# Fitting a minibinder to a MarR-type domain

A tyrosine sits on a short helix of our target, an HTH marR-type domain-containing protein. Nearby lie a proline, a run of serines and threonines, and a loop bearing an arginine. A 69-residue minibinder is modelled against this patch. Every structure and binding outcome here is a computational prediction, and none is a measurement.

Target: MCHDELMDKIDLILAQWRQARPDLDCASMAVIGRLGRLVSHLEKTLADNFARFGLKDGEFDVLATLRRAGDDGQLSPTELYTSLLLTSGAISKRLDRLEAAGWVLRQPHPDDRRAMRVQLTASGRALVDQALEAHLATQEAALAALAPEQRAQLAALLKQWLQGFPGETTG

Starting binder: NKKMEEVEKEQIKLFEENEDDEDFSESDFQFLLAIVVDKFVKELDDEEFEKMKELFYKLYLEFMEKKKQ

The binder's second helix does most of the touching. Its Phe31 rests among the target's Pro77, Ser88, Ile91, Ser92 and Leu95, with binder Asp28 and Asp38 making polar contacts on either side. The first helix reaches the target's Tyr81, and the third meets its Arg114.

Each step mutates the parent, meaning the best design so far. Below, residues numbered up to 69 are the binder's, and all higher numbers are the target's.

## 1. A34L + D38L + F49R

Could A34L + D38L + F49R boost predicted binding? No, it is predicted to weaken binding sharply.

The variant cannot be placed reliably on the target. In the parent, Ala34 touches Pro77 and Met116, Asp38 hydrogen-bonds to Ser76 and Thr78, and Phe49 lies against Arg114. Leucine cannot make aspartate's bonds, and Arg49 could repel Arg114, but the three effects cannot be separated.

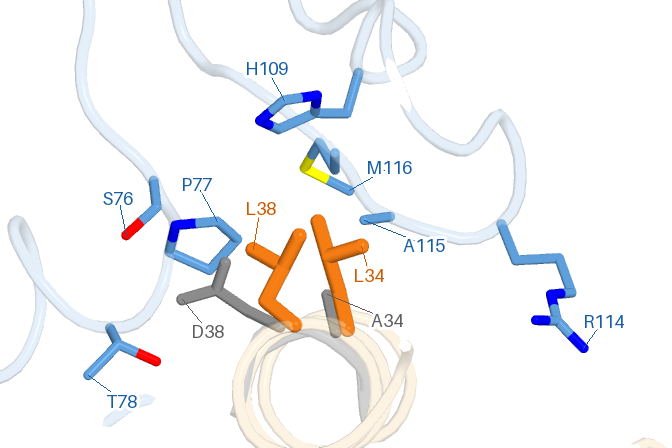
D38L and A34L laid onto the parent's pose near Ser76, Pro77, Thr78 and Met116, with old side chains gray, new ones orange and target residues blue. Only one of the repeated predictions is pictured each time, with dashes for its possible hydrogen bonds; only those that persist from model to model count as bonds in the text.

## 2. D21N

What does D21N do to affinity? It has no discernible predicted effect.

Asp21, in a binder loop, hydrogen-bonds to Thr87, whereas Asn21 only grazes Gly89. Backbone bonds to Ser92 and Lys93 disappear too, suggesting that these contacts are dispensable. The parent stays.

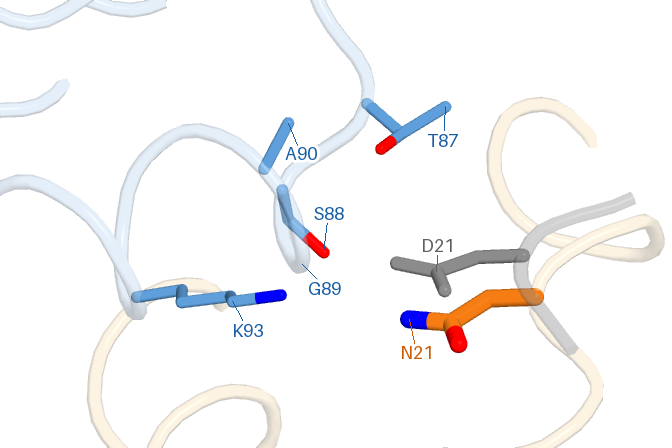
D21N beside the target's Thr87, Gly89 and Lys93.

## 3. L32Y

Should the L32Y variant bind worse than the parent? Yes, it is predicted to.

Leu32, on the second helix, leans against Ser88, and tyrosine extends that contact to Gly89. Meanwhile Asn18 loses its bonds to Tyr81 and the Ser88 backbone, and Glu17 takes over the latter. This exchange does not clearly explain the decline.

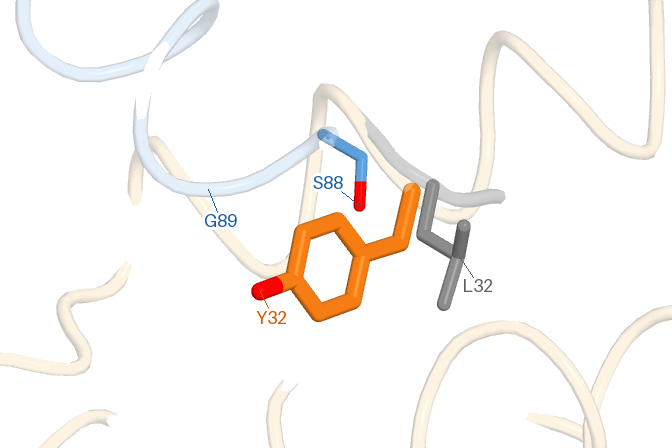
L32Y next to the target's Ser88 and Gly89.

## 4. D38V

Could D38V strengthen binding? No, it is expected to weaken it greatly.

With this one mutation, the model no longer settles on a pose. Aspartate's carboxylate accepts hydrogen bonds from Ser76, Thr78 and the Thr78 backbone. Valine, like leucine in step 1, offers these groups no partner, which probably accounts for the loss.

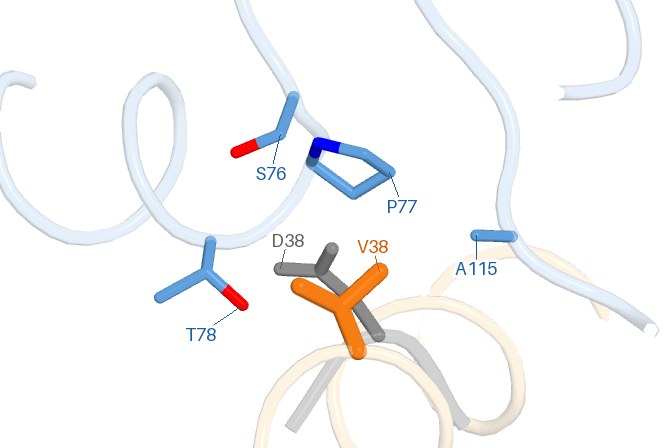
D38V at the target's Ser76, Pro77 and Thr78.

## 5. K39E

How does K39E affect affinity? Predicted affinity stays level.

Lysine and glutamate both just brush Thr78 from the second helix, so charge seems to matter little here. Phe31 picks up Leu80, while Ile35 drops a backbone bond to Thr78. The parent is unchanged.

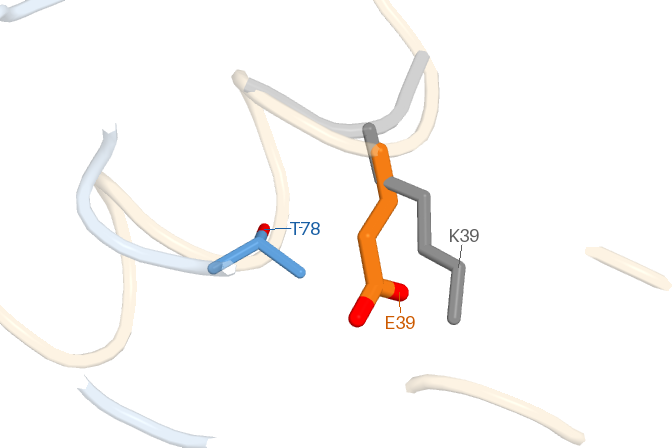
K39E near the target's Thr78.

## 6. L32W

Should the L32W variant bind worse than the parent? No, it is predicted to bind about the same.

Tryptophan keeps leucine's contact with Ser88 and adds a hydrogen bond to it. Glu17 and Asn18 trade contacts just as in step 3, so neither that trade nor bulk alone explains tyrosine's result. Leu32 stays for now.

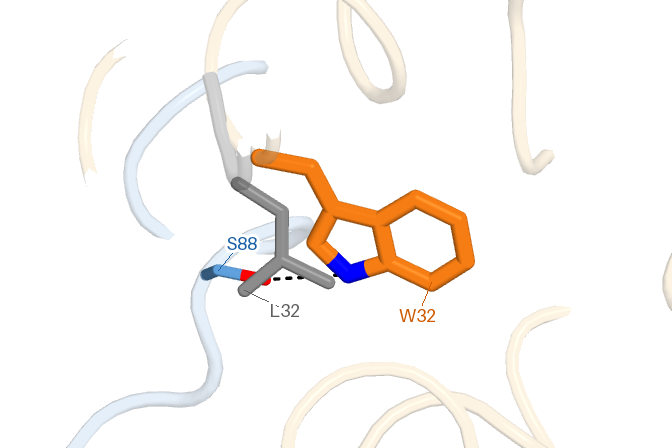
L32W against the target's Ser88.

## 7. E17R + V41S + D46Q + F49T

Could E17R + V41S + D46Q + F49T improve binding? No, modelled binding gets weaker.

No dependable pose emerges. In the parent, Glu17 bonds to Tyr81, Val41 and Phe49 flank Arg114, and Asp46 forms a salt bridge with it. Losing both the acid and the ring around that arginine could be costly, though the charge reversal at position 17 may contribute.

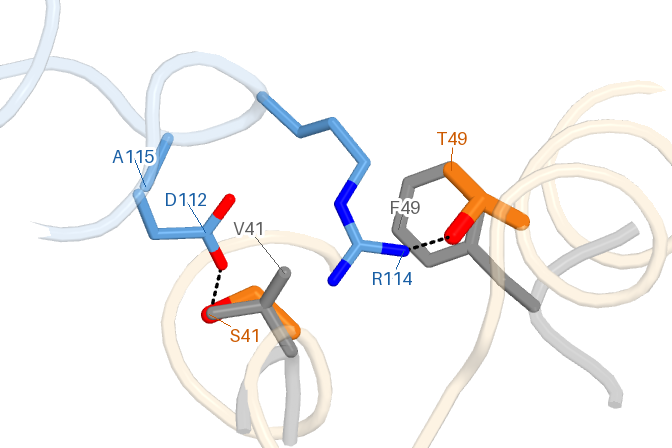
V41S and F49T near the target's Asp112, Arg114 and Ala115.

## 8. D45N

What is the effect of D45N on affinity? Predicted affinity increases, and this variant becomes the parent.

Position 45 lies in the loop before the third helix, and neither side chain holds on to the target. Val41 gains contact with Asp112, while Ser27 loses a backbone bond to Ser92. Removing a negative charge may help the loop settle, but the contacts offer no direct explanation.

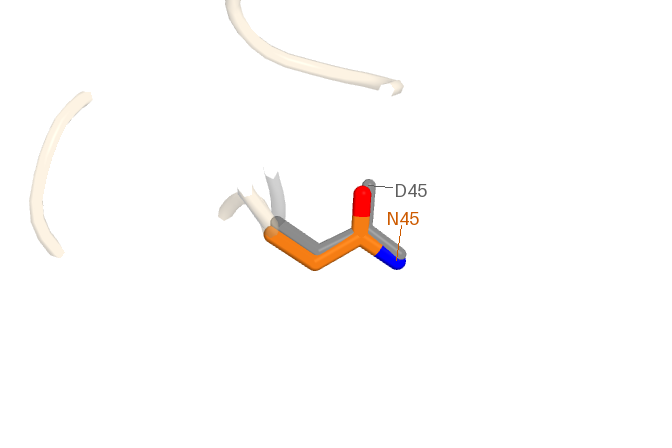
D45N, with no target residue close enough to draw.

## 9. E17Y + D28Y + I35V + D46L

Should the E17Y + D28Y + I35V + D46L variant bind worse than the parent? Yes, far worse, by prediction.

Tyr17 touches Tyr81 and Thr87 but lacks glutamate's hydrogen bond. Tyr28 gives up the salt bridge to Lys93, and Leu46 the one to Arg114. Val35 still reaches Pro77 and Tyr81. Replacing three acids with uncharged side chains is a plausible cause, even though Asp23 now pairs with Lys93.

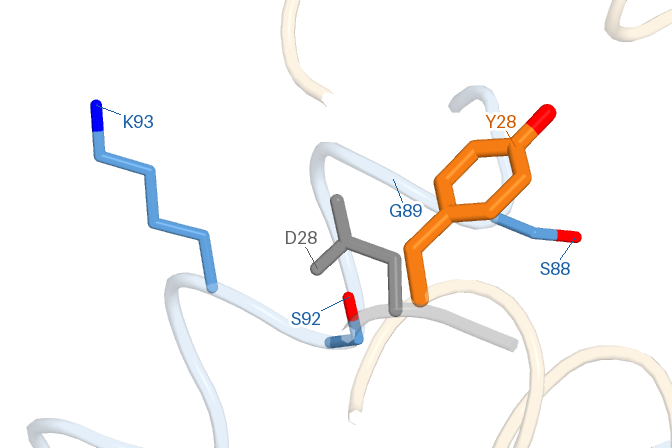
D28Y among the target's Ser88, Gly89, Ser92 and Lys93.

## 10. L14F + A34L + F49M

Could L14F + A34L + F49M boost binding? No, binding is predicted to fall.

Phe14 keeps the contact with Tyr81, and Leu34 those with Pro77 and Met116, but Met49 lets go of Arg114. A flat ring may suit arginine's planar tip better than a flexible chain does. Crowding by the two larger residues is also possible.

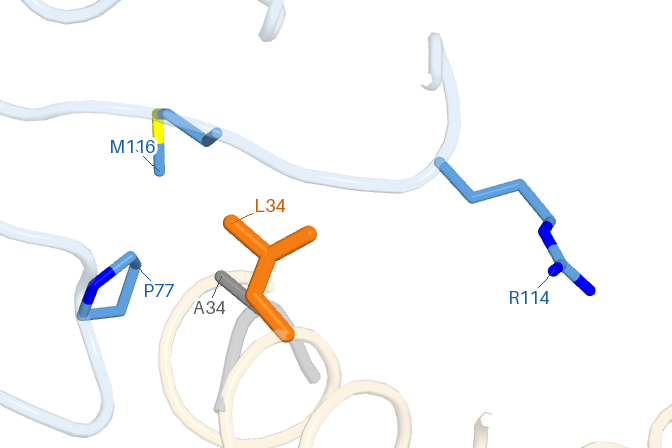
A34L beside the target's Pro77 and Met116.

## 11. L32V + V37T + F49W

How does L32V + V37T + F49W change affinity? Computed affinity rises, and all three mutations carry forward.

Val32 draws back to the edge of Ser88. Position 37, on the second helix, shifts its contact from Ala115 to Arg114, and Trp49 keeps a ring against that arginine. A polar threonine and a broad ring both plausibly suit Arg114, but no single mutation can claim the gain.

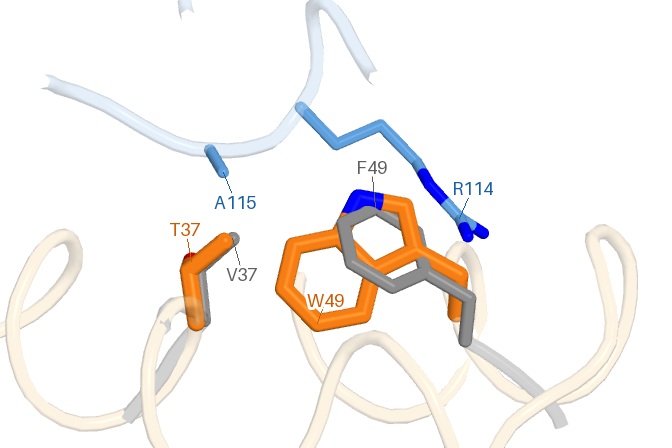
V37T and F49W by the target's Arg114 and Ala115.

## 12. V32A + K39E + V41G + W49F

Should the V32A + K39E + V41G + W49F variant bind worse than the parent? No, it is expected to bind better, making it the new parent.

Ala32 still only skims Ser88, while Glu39 now rests against Thr78. Gly41 sheds valine's side-chain contact with Arg114 but keeps a backbone hydrogen bond to it, and the restored Phe49 still meets it. Less bulk may let the helix sit more comfortably. K39E was neutral in an earlier parent, and its share here is unknown.

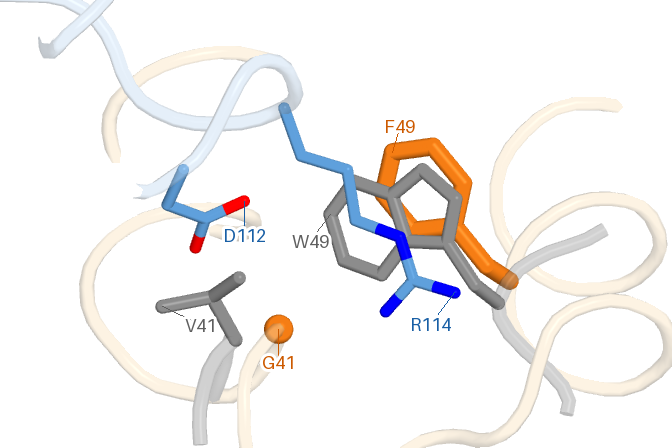
V41G and W49F near the target's Asp112 and Arg114.

## 13. N18D + S27R + K67L

Could N18D + S27R + K67L tighten binding? No, modelled binding stays level, so the parent stands.

Asp18 keeps asparagine's bonds to Thr87 and the Gly89 backbone but loses the one to Ser88. Arg27 replaces serine's hydrogen bond to Asp96 with salt bridges to Asp96 and Glu99, though it also approaches the positive Arg106. These effects may cancel. Position 67 remains off the interface.

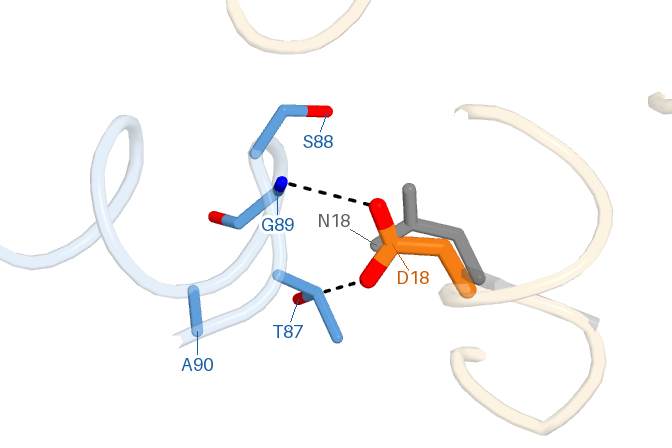
N18D alongside the target's Thr87, Ser88 and Gly89.

## 14. F24W + D28E + F31L + I35K

What does F24W + D28E + F31L + I35K do to affinity? Predicted affinity drops steeply.

The model finds no convincing placement. Phe24 is a marginal loop contact, but the other three positions are central. Leu31 replaces the ring that spans Pro77 to Leu95 with a smaller side chain, Lys35 brings charge where isoleucine meets Pro77 and Tyr81, and Glu28 lengthens an acid fitted to Ser92 and Lys93. Any of these could do harm.

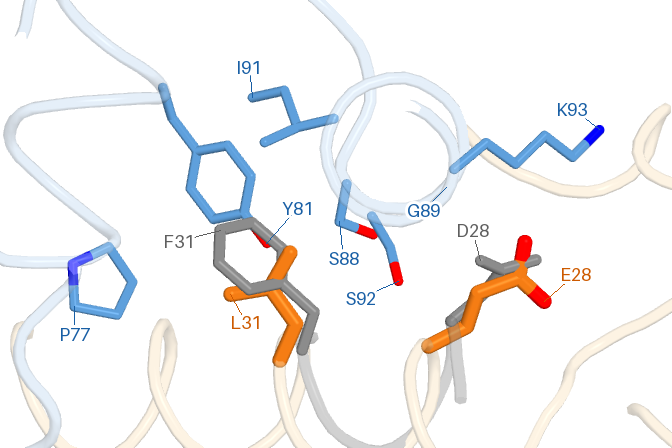
F31L and D28E facing the target's Pro77, Ile91, Ser92 and Lys93.

## 15. K51E

Should the K51E variant bind worse than the parent? No, it is expected to bind about equally well.

Neither residue at this third-helix position engages the target, which probably explains why reversing the charge matters so little. The parent keeps Lys51.

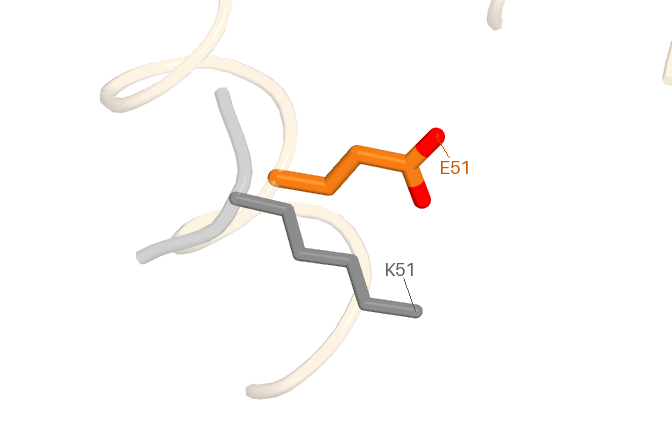
K51E, with no target residue near enough to show.

## 16. D28P + E39Q + N45K + F49H

Could D28P + E39Q + N45K + F49H boost binding? No, it is predicted to weaken binding a great deal.

Gln39 and His49 preserve the contacts with Thr78 and Arg114. Pro28 touches only Ser92, losing aspartate's hydrogen bond and its salt bridge to Lys93, and proline may also distort the helix. Lys45 loses a faint contact with Arg114, and the backbone bond from Leu44 to that arginine goes too. Position 28 is a reasonable suspect, but is not tested alone.

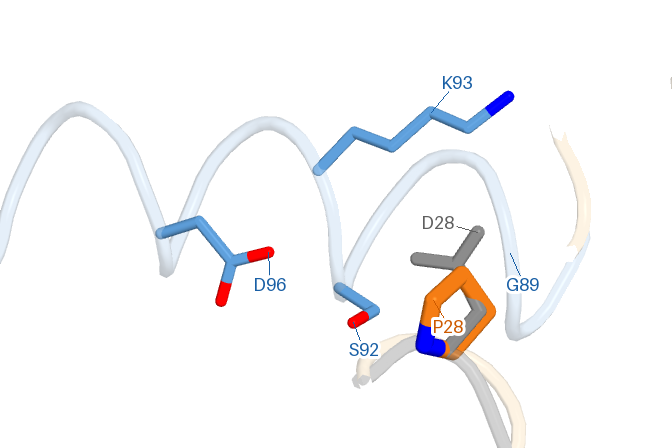
D28P near the target's Gly89, Ser92, Lys93 and Asp96.

## 17. E6K + V7I + S27R

How does E6K + V7I + S27R affect affinity? There is no discernible change in the prediction, and the parent is kept.

Positions 6 and 7, on the first helix, stay clear of the target. Arg27 again forms a salt bridge with Asp96 while nearing Arg106, and this time loses the backbone bond to Ser92. Repulsion may again offset attraction.

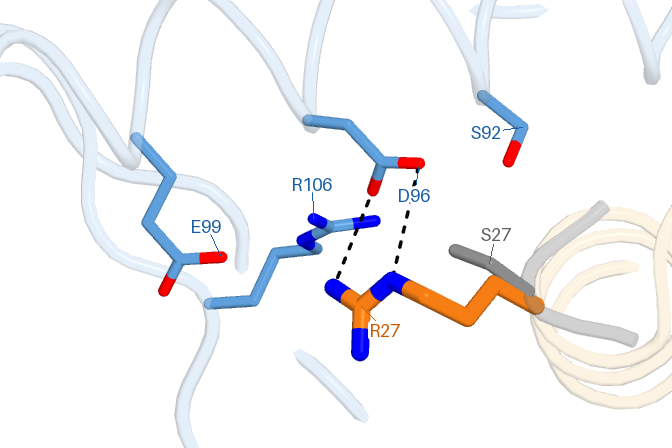
S27R among the target's Ser92, Asp96, Glu99 and Arg106.

## 18. E17S + F24L + S27I

Should the E17S + F24L + S27I variant bind worse than the parent? Yes, it is predicted to bind much worse.

Ser17 appears too short to keep glutamate's bonds to Tyr81 and the Ser88 backbone. Ile27 loses touch with Ser92 and Asp96, and neighbouring Asp28 loses its salt bridge to Lys93. Leu24 sits closer to Gly89 and Lys93, which apparently cannot make up for the missing polar contacts.

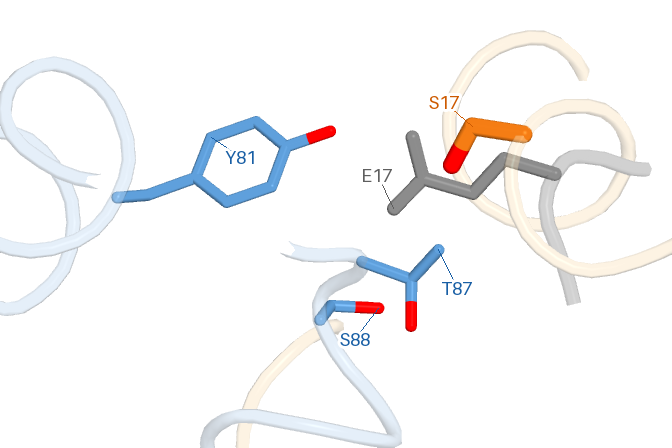
E17S beside the target's Tyr81, Thr87 and Ser88.

## What this target wants

The best design comes from step 12 and differs from the start by L32A + V37T + K39E + V41G + D45N. It is predicted to bind far better than the starting design, with a confidently modelled interface.

Final binder: NKKMEEVEKEQIKLFEENEDDEDFSESDFQFALAIVTDEFGKELNDEEFEKMKELFYKLYLEFMEKKKQ

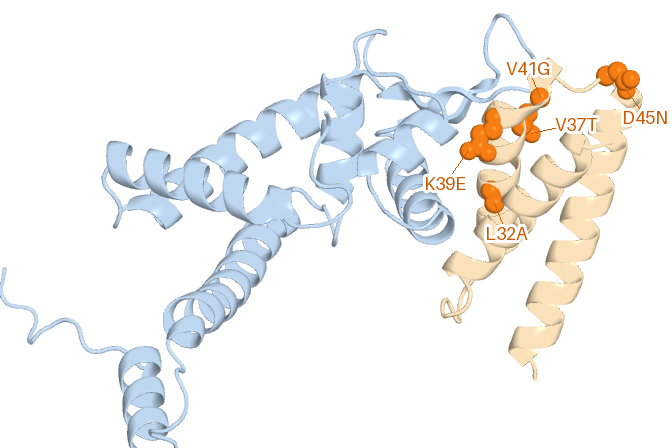
The final complex, with the target pale blue, the binder pale orange and side chains that differ from the start as orange spheres.

The predictions favor a nonpolar centre on the binder's second helix, with Phe31, Ala34 and Ile35 covering the target's Pro77 and its neighbours. A short acid flanks it on each side: Asp38 for Ser76 and Thr78, and Asp28 for Ser92 and Lys93. The case for Asp38 is the clearest, since the other four positions are only mutated in groups.

At one end, the models favor polar side chains, with Glu17 and Asn18 reaching the stretch from Tyr81 to Gly89 and position 27 meeting Asp96. At the other, they favor surrounding Arg114 with an acid at 46, an aromatic ring at 49, Thr37 and backbone bonds from 41 and 44. Small residues at 32 and 41 work in combination, and asparagine outperforms aspartate at 45.

The predictions argue against hydrophobic replacements for Asp38, tyrosine at 32, and combinations that strip the interface acids or disturb the nonpolar centre. An added contact is no guarantee either, as Trp32 and Arg27 each make a new bond in variants with no predicted gain.